The starting design is a 92-residue helical minibinder that lies against its target, a DH domain-containing protein, mainly through its third and fourth helices.

The target sequence is: SLTHPVTPPPVVMALSGQLTYLERVVMEILDTERTYVSDLRMVVEEYLSTMIEQVCVRPELVCSLFGNIEDIYEFNSELLQDLELCDRDPVGVARCFVMKSQYFIIYTQYCTNYPNSVASLSECMKNQCLVQFLCERQEALQSSLPLGSYLLKPVQRILKYHLLLQEISKHFDPQQEGYQVVEEALCTMTGVAWYINDMKRKHEHAVRLQVYDITSCMEQL

The starting binder sequence is: MDLFERLKNMTREEKLALMERILDEMEELLDEDSDEEFDPDFDERMLSEYQTYFEAFLSLLGDDIENNLEKLRRVFDVQDRLEAAYARRRRQ

The predicted pose of the binder on its target:
């Protein structure tokens, strides 16, 4: 109504109010990539590196627990640098994924190893020294998630790229310049997702749905 | 009969229905979440159990990813909400 003053928005709010839907999707990709790289850096610097230096552990345990997460951190740091230069341009973002497509293969290695990582973390929780180390790191990081949650993030992230690029493709005018690049990025990341899922299926894994989950306990109330 | 054996015999459609029920229950729990005090045993168990389900859900949905996009978004949203709730409650 006319009696509700439209206060002049802060400069930040005014800029946000002018963003197109595609620009908002691009901003989501960028914001979440910044967080993801920050999480990867924290795992490498606060868990992996300190575990090697401060705790006498078998190298096999460290390798099994973390897999190739350092390679993922290095790659995604480079991807983030490229994405920062795109200035909310969905075609520029799509081009980043196309240009780096061959490097996403490192996620196959991580995802194939992930069941071993889960098993290794369970082993760590049986060792009082390792439990104390992990608890002290989490406490020092304050408001952080348990290590297991961070080790899941690359498995989660590789599929999120597919979802975000699908959202761009769905809302991109097929008549607009750059559409072919957007379609190529989506096709690339769809192929990556299928390849990783296919490789995981060829390996037996012990992941099971638990019948004694929270849902079962809740139903008994 | 062993409950794990019963799960092994489930059809794809039955597994999808179970996934939907688990997601419904998690969302209800998260919708009811309040400023209750952080409980390390309960809060960490919630994360750990959903992470077990998360991998199974991705495997289940990955067979037909293009037709399961909305379910996949829902699976990710629940994970994100659990993480946010954990971080918020721990900070208190």
């Amino acid at each position: 109504s006319l009696t509700h003053p439209v206060t002049p928005p802060p400069v930040v709010m005014a800029l946000s109010g002018q963003l197109t839907y595609l620009e908002r999707v691009v901003m989501e990709i960028l914001d979440t990539e910044r967080t993801y790289v920050s999480d990867l850096r924290m795992v490498v610097e606060e868990y992996l590196s300190t575990m090697i230096e401060q705790v006498c552990v078998r190298p096999e345990l460290v390798c099994s627990l973390f897999g190739n997460i350092e390679d993922i951190y290095e790659f995604n740091s480079e991807l983030l640098q490229d994405l920062e230069l795109c200035d909310r341009d969905p075609v520029g973002v799509a081009r980043c994924f196309v240009m780096k497509s061959q490097y996403f293969i490192i996620y196959t290695q991580y995802c194939t190893n992930y069941p071993n990582s889960v098993a290794s973390l369970s082993e760590c929780m049986k060792n009082q020294c390792l439990v104390q180390f992990l608890c002290e790191r989490q406490e020092a990081l304050q408001s952080s998630l348990p290590l297991g949650s961070y080790l899941l993030k690359p498995v989660q992230r590789i599929l999120k790229y597919h979802l975000l690029l699908q959202e761009i493709s769905k809302h991109f005018d097929p008549q607009q310049e750059g559409y072919q690049v957007v379609e190529e990025a989506l096709c690339t990341m769809t192929g990556v997702a299928w390849y990783i899922n296919d490789m995981k299926r060829k390996h037996e894994h012990a992941v099971r749905l638990q019948v004694y989950d929270i849902t079962s306990c809740m139903e008994q109330l | 009969m062993d409950l794990f054996e019963r799960l092994k015999n489930m059809t794809r459609e039955e597994k999808l229905a179970l996934m939907e029920r688990i997601l419904d229950e998690m969302e209800e729990l998260l919708d009811e979440d309040s400023d209750e005090e952080f409980d390390p045993d309960f809060d960490e168990r919630m994360l750990s159990e959903y992470q077990t389900y998360f991998e199974a859900f991705l495997s289940l949905l990955g067979d037909d990813i293009e037709n399961n996009l909305e379910k996949l978004r829902r699976v990710f949203d629940v994970q994100d909400r659990l993480e946010a709730a954990y971080a918020r409650r721990r900070r208190q």

Every residue named here with a number above 100 belongs to the target, and the rest belong to the binder. The binder's Phe54, Leu58, Leu72 and Phe76 cover a helical stretch of the target that includes Leu152, Gln156, Leu159 and Leu163. Leu47 and Tyr86 rest on a loop around Pro146, and salt bridges border these contacts. All structures and effects described here come from computational prediction, and none has been confirmed by experiment.

The first step combines E25W and E83Q. Glu25 grazes Met218, while Glu83 lies against Leu145 and forms a salt bridge with Lys153. When introduced into this binder, the pair is predicted to impair binding severely. Trp25 settles against Met218 and Gln83 keeps Leu145, but the salt bridge disappears and the binder shifts. Removing the negative charge near Lys153 may contribute, although the bulky tryptophan could also be responsible. The starting design remains the current lead.

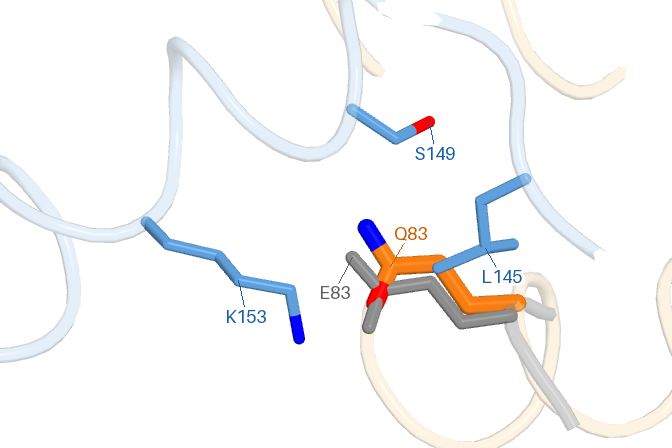
E83Q beside Leu145, Ser149 and Lys153, with the old side chain in gray, the new one in orange and target residues in blue. The close-ups each come from a single predicted structure, whose polar contacts are dashed; some don't hold up in repeat predictions, and the text doesn't count them.

Next is G62A, in the third helix, where glycine only brushes Trp194 and Asn197. With G62A, the predicted affinity for the target rises. The new methyl group rests on Asn197, and contacts appear elsewhere, including Met26 with Met218, Tyr53 with Ile214 and Glu55 with Tyr114. Alanine probably fills a small gap, and it also suits a helix better than glycine does. This variant becomes the current lead.

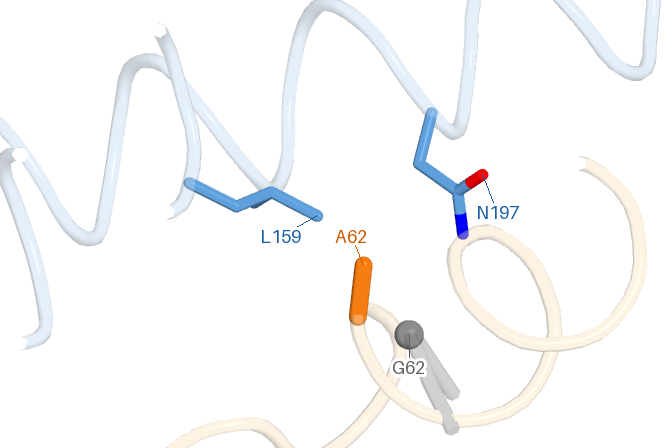
G62A with the target's Leu159 and Asn197.

E49S, Q51W, L72Y and A87N then arrive together. Glu49 lies at the edge of the interface near Ile214, and Ala87 near Ser144. Gln51 hydrogen-bonds to Ser149 and touches Leu152, while Leu72 sits on Leu159 and Leu163. The modelled complex holds together far less tightly than that of the current lead. Trp51 keeps the glutamine's contacts and reaches Leu121, Pro146 and Gly148, Asn87 meets Leu145, and Ser49 stays marginal. Tyr72, however, loses Leu159. The larger rings may fit poorly despite the added contacts, but no single substitution can be blamed, and all are dropped.

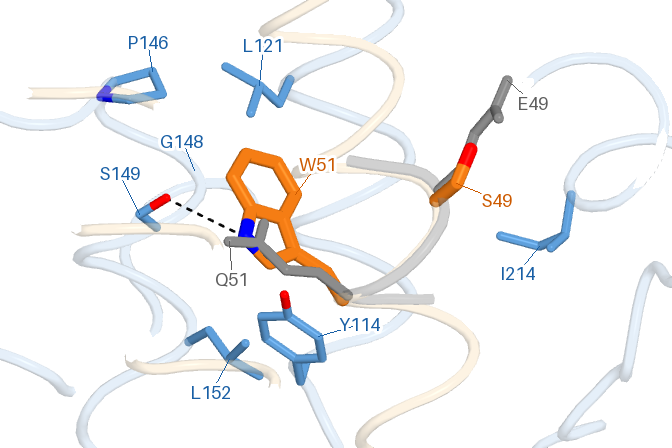
Q51W and E49S among the target's Leu121, Pro146, Ser149, Leu152 and Ile214.

The following step pairs A56G with D63Y. Ala56 has no stable partner in the current lead, whereas Asp63 hydrogen-bonds to Asn197 and forms a salt bridge with Arg201. The variant roughly keeps its predicted affinity. Tyr63 gives up both polar interactions, and neither new residue does more than skim the target. Either the aspartate adds little, or new contacts from Phe4, Leu18 and Tyr53 compensate. The current lead stands.

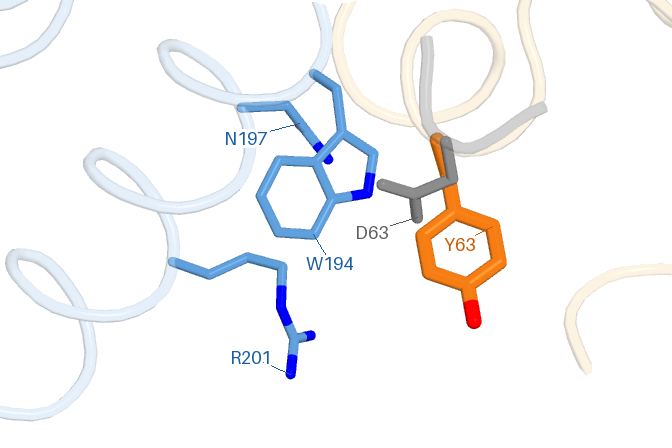
D63Y near the target's Trp194, Asn197 and Arg201.

L18A and L47F alter residues that rest on Val211 and Pro146, respectively. Under this variant, interaction with the target is expected to be essentially unaffected. Ala18 loses touch with the target, and Phe47 keeps Pro146 and adds Ser149, while Gln51 loses its hydrogen bond to that serine. Small gains and losses may cancel, and neither substitution is kept.

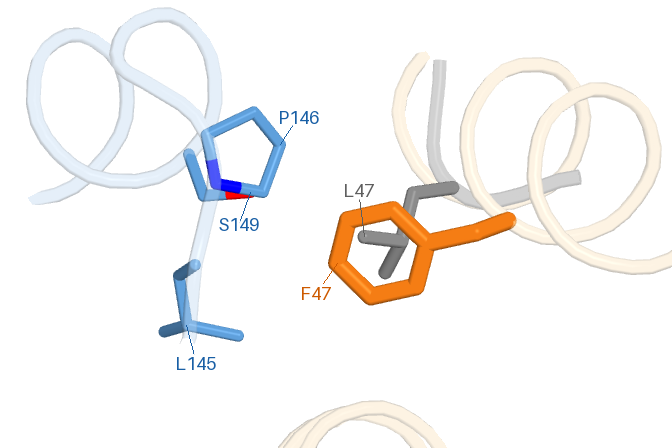
L47F beside the target's Leu145, Pro146 and Ser149.

Next come R45Y and E55K. Arg45 hydrogen-bonds to Gln220, and Glu55 lies on Tyr114, pairing with Lys200 but also sitting close to the like-charged Glu204. In the prediction, these substitutions impair binding. Tyr45 finds no lasting partner, and Lys55 retains only Tyr114. Facing Lys200 with another positive charge is a plausible cost, though the lost arginine bond may matter too. Both are discarded.

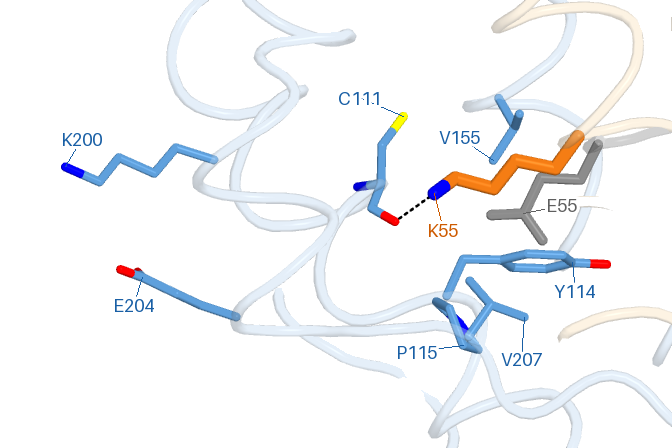
E55K with the target's Tyr114, Lys200 and Glu204.

I22N puts a polar residue in the second helix, where isoleucine touches Ile214. With I22N, the computed affinity stays about where it was. Asn22 hardly reaches Ile214, and the binder shifts, losing the salt bridge from Asp63 to Arg201 but gaining a hydrogen bond from Glu55 to Tyr114. The isoleucine's contact seems dispensable, and the current lead is unchanged.

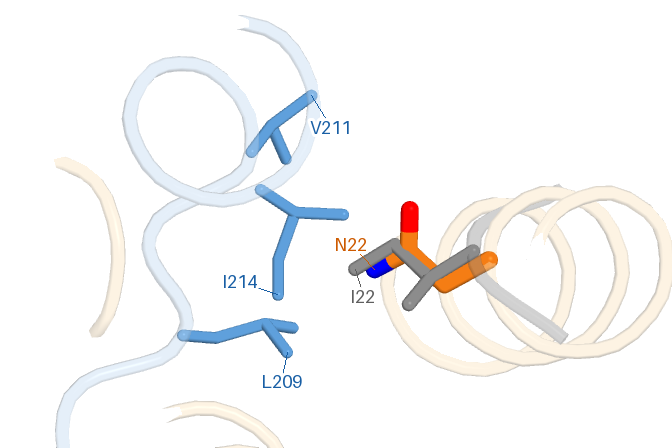
I22N near the target's Leu209, Val211 and Ile214.

S48K replaces a serine that has no consistent contact with the target. The resulting complex is predicted to be about as tight as that of the current lead. The lysine finds no partner either, which probably explains why its length and charge make little difference. It is not carried forward.

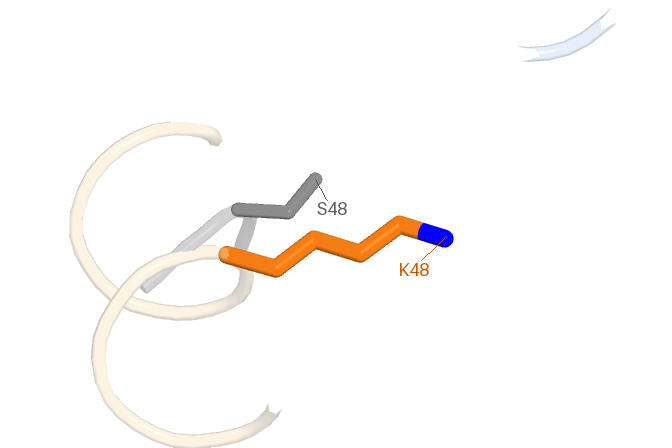
S48K, with no target residue close enough to be drawn.

F76Y adds a hydroxyl to the ring that lies across Gln156, Leu159, Lys160 and Leu163. The F76Y variant keeps much the same modelled affinity. Tyrosine preserves all of that packing and adds hydrogen bonds to the backbone of Gln156 and Lys160. These may only repay the cost of taking the hydroxyl out of water, so the current lead keeps phenylalanine.

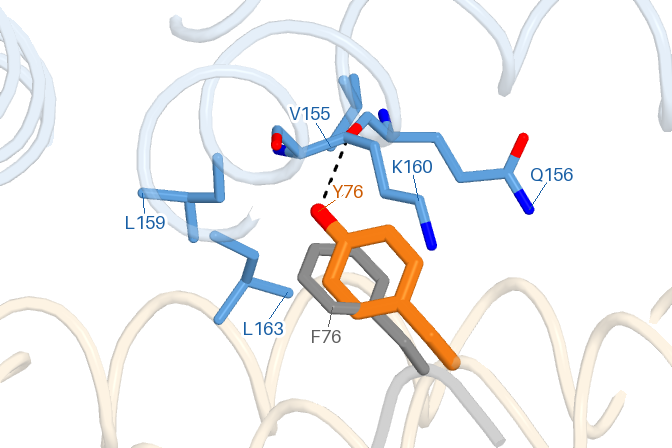
F76Y against the target's Gln156, Leu159, Lys160 and Leu163.

F4E and Q51I follow. Phe4, in the first helix, rests on Tyr212, and Gln51 still hydrogen-bonds to Ser149 and touches Leu152. Under this variant, interaction with the target is predicted to be favoured. Glu4 only grazes Arg208, while Ile51 fits against Ser149 and Leu152 without the hydrogen bond. Glu55 also reaches Leu152, and Gln79 bonds to Gln156. A compact nonpolar side chain may suit Leu152 better than glutamine or the large tryptophan tried earlier, but this step cannot separate its effect from that of F4E. Both enter the current lead.

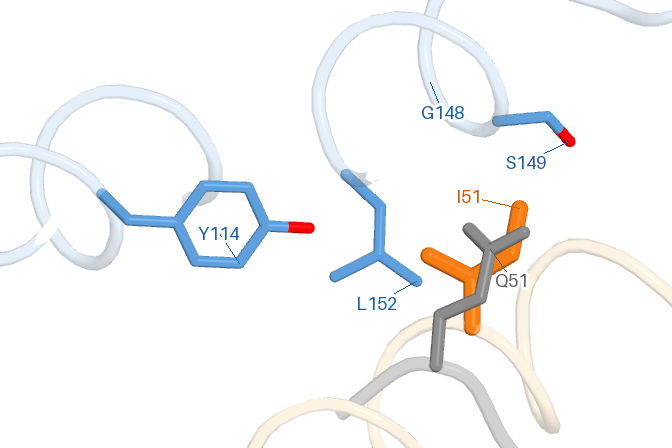
Q51I with the target's Tyr114, Gly148, Ser149 and Leu152.

D77N removes the charge from a fourth-helix residue with no steady partner on the target. When introduced into this binder, it has no appreciable effect on predicted binding. Asn77 likewise stays clear of the target, so the charge here seems unimportant, and the substitution is set aside.

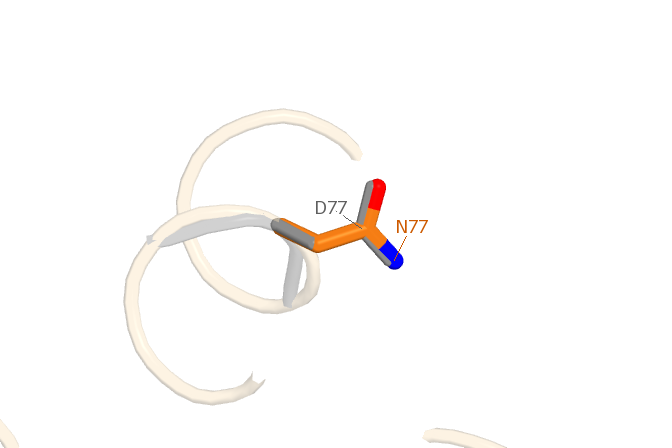
D77N, with no target residue within drawing range.

The next step brings L58I, F76Q, A87H and R90S. Leu58 and Phe76 both cover Gln156 and Leu159, with Phe76 extending to Lys160 and Leu163. Ala87 skims Ser144, and Arg90 touches Gln138, pairs with Glu139 and bonds to the backbone of Ser143. With these substitutions, the predicted affinity falls sharply. The model cannot place the binder with confidence, so no new contacts can be read. Trading a central aromatic ring for a polar amide is a likely contributor, though the other changes may share the blame. The current lead stays.

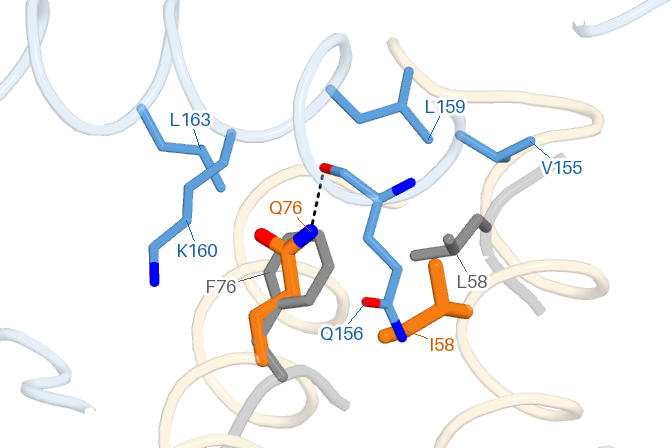
F76Q and L58I with the target's Val155, Gln156, Leu159, Lys160 and Leu163.

E4Q, L69S, E83D and R90Q are then made together. Glu4 grazes Arg208, Leu69 lies on Leu163 and Gln166, Glu83 touches Leu145 and pairs with Lys153, and Arg90 holds its contacts around Glu139. The complex with this variant is predicted to be tighter than that of the current lead. The binder shifts, and Gln4 now rests on Pro115 and Val118, hydrogen-bonding to the Pro115 backbone. Ser69 and Arg73 both bond to Gln166. Asp83 keeps Leu145 but not its salt bridge, Gln90 only brushes Ser144, and Tyr86 leaves the loop.

The new interactions may outweigh those lost, although none can be credited alone. The bridge to Lys153 is evidently not essential in this pose, so its loss may not be enough to explain the first step, where the negative charge was removed as well. This variant becomes the current lead.

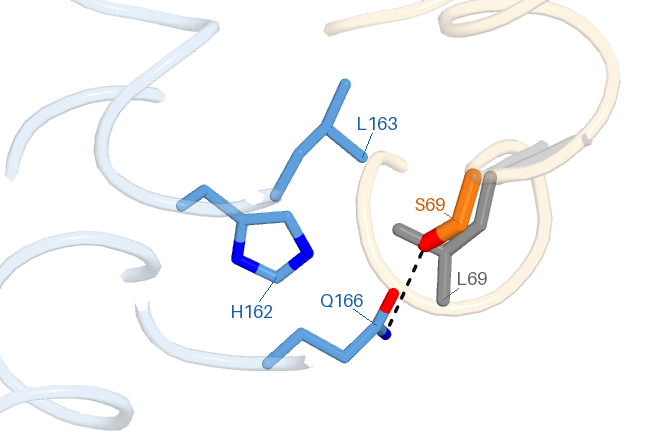
L69S beside the target's His162, Leu163 and Gln166.

E66P changes a residue near the start of the fourth helix that rests on Thr190. The E66P variant loses predicted affinity. Pro66 only skims Gln166 and Thr190, and the distant Gln4 loses its hold on Pro115 and Val118. The shorter, rigid proline may subtly alter how the binder sits, and the current lead keeps glutamate.

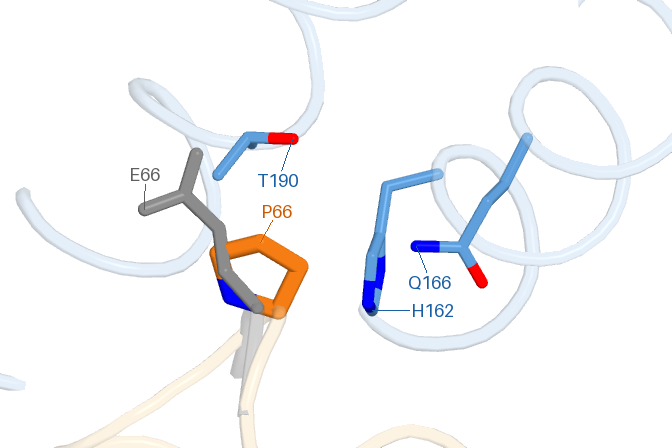
E66P near the target's His162, Gln166 and Thr190.

D77N is now tried on the newer lead, where Asp77 still lacks a partner. Interaction with the target is expected to be essentially unaffected. Asn77 again makes no lasting contact, which supports the earlier reading, and it is not retained.

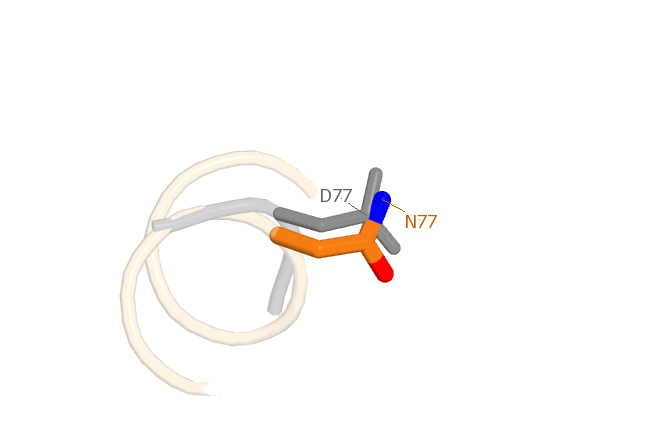
D77N in the newer lead, with no target residue near enough to show.

S59D comes with I65P. Ser59 hydrogen-bonds to Lys200 and, through its backbone, to Asn197, while Ile65 touches Leu159, His162 and Thr190. Together they leave predicted binding about the same. Asp59 forms salt bridges with Lys200 and Arg201 but sits near Glu204, which may offset the attraction. Pro65 lies on His162, Ala193 and Trp194, with a backbone hydrogen bond to His162, while Glu66 loses Thr190. The exchange looks even, and the current lead remains.

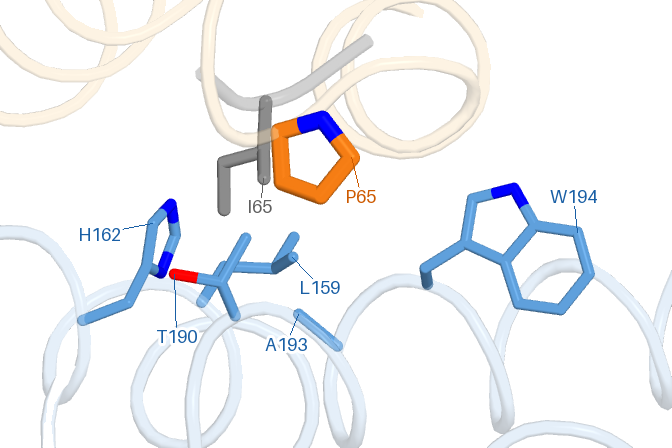
I65P among the target's Leu159, His162, Thr190, Ala193 and Trp194.

E44R and E66D replace glutamates that rest on Pro146 and Thr190, respectively. With this pair, the computed affinity falls. Arg44 has no stable contact, and Asp66 leaves Thr190 to hydrogen-bond with His162. Both replacements of Glu66 have now accompanied a decline, so its longer side chain may help, although E44R could be responsible here. The lost Thr190 contact is an incomplete explanation, since the previous step lost it without penalty. Neither substitution is kept.

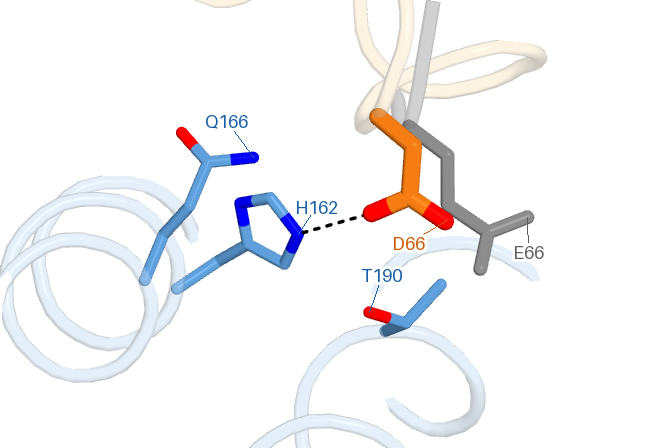
E66D with the target's His162, Gln166 and Thr190.

I65P is then paired with D77N, altering the isoleucine on Leu159, His162 and Thr190 and the unengaged aspartate. The complex is predicted to be about as tight as that of the current lead. Pro65 again bonds to His162 through its backbone and gains Ala193 and Trp194 at the expense of Leu159, while Asn77 stays away from the target. Proline is probably tolerated because it sits at the beginning of the helix, but the pair brings no advantage and is not adopted.

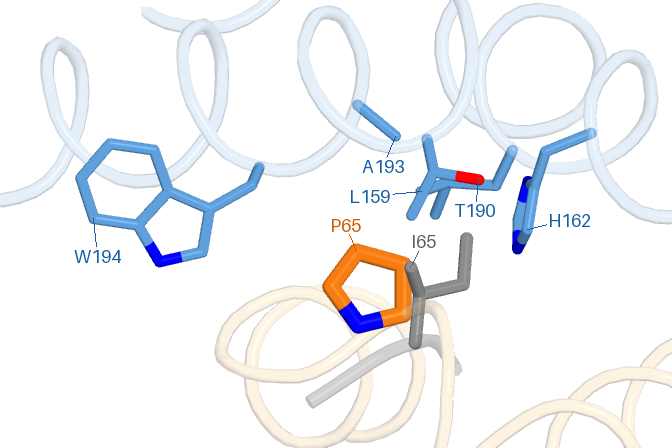
I65P, made alongside D77N, with the target's Leu159, His162, Thr190, Ala193 and Trp194.

The best design overall is therefore the current lead, which differs from the start by F4Q, Q51I, G62A, L69S, E83D and R90Q. It is predicted to bind far better than the starting design, with a confidently modelled interface.

Its sequence is: MDLQERLKNMTREEKLALMERILDEMEELLDEDSDEEFDPDFDERMLSEYITYFEAFLSLLADDIENNSEKLRRVFDVQDRLDAAYARRQRQ

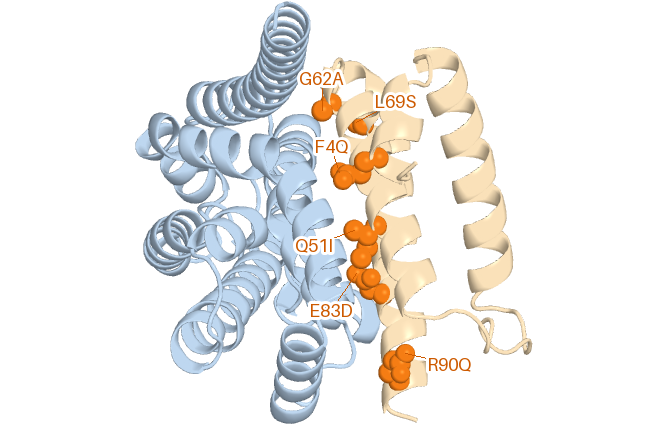
The whole final complex, with the target in pale blue, the binder in pale orange and side chains that differ from the start as orange spheres.

For this target, the predictions favor nonpolar cover over the strip formed by Leu152, Leu159 and Leu163. Ile51, Leu58, Ala62, Ile65, Leu72 and Phe76 supply it, with Glu44 and Leu47 resting on Pro146. The clearest single gain comes from a small alanine in place of glycine at 62. Position 76 accepts phenylalanine or tyrosine, and 65 accepts isoleucine or proline.

Around that core, the predictions favor polar partners: Glu55 and Ser59 for Lys200, Ser69 and Arg73 for Gln166, Gln4 for the Pro115 backbone, and glutamate at 66 beside Thr190. The support for Gln4, Ile51 and Ser69 comes only from combined substitutions. Asp63 pairs with Arg201 but appears replaceable, and positions 48 and 77 are indifferent to the changes tried.

The clearest thing to avoid is proline at 66. Large rings at 25, 51 or 72, lysine at 55, aspartate at 66, and glutamine at 76 or 83 also deserve caution, though each lowers predicted binding only in steps that include other substitutions.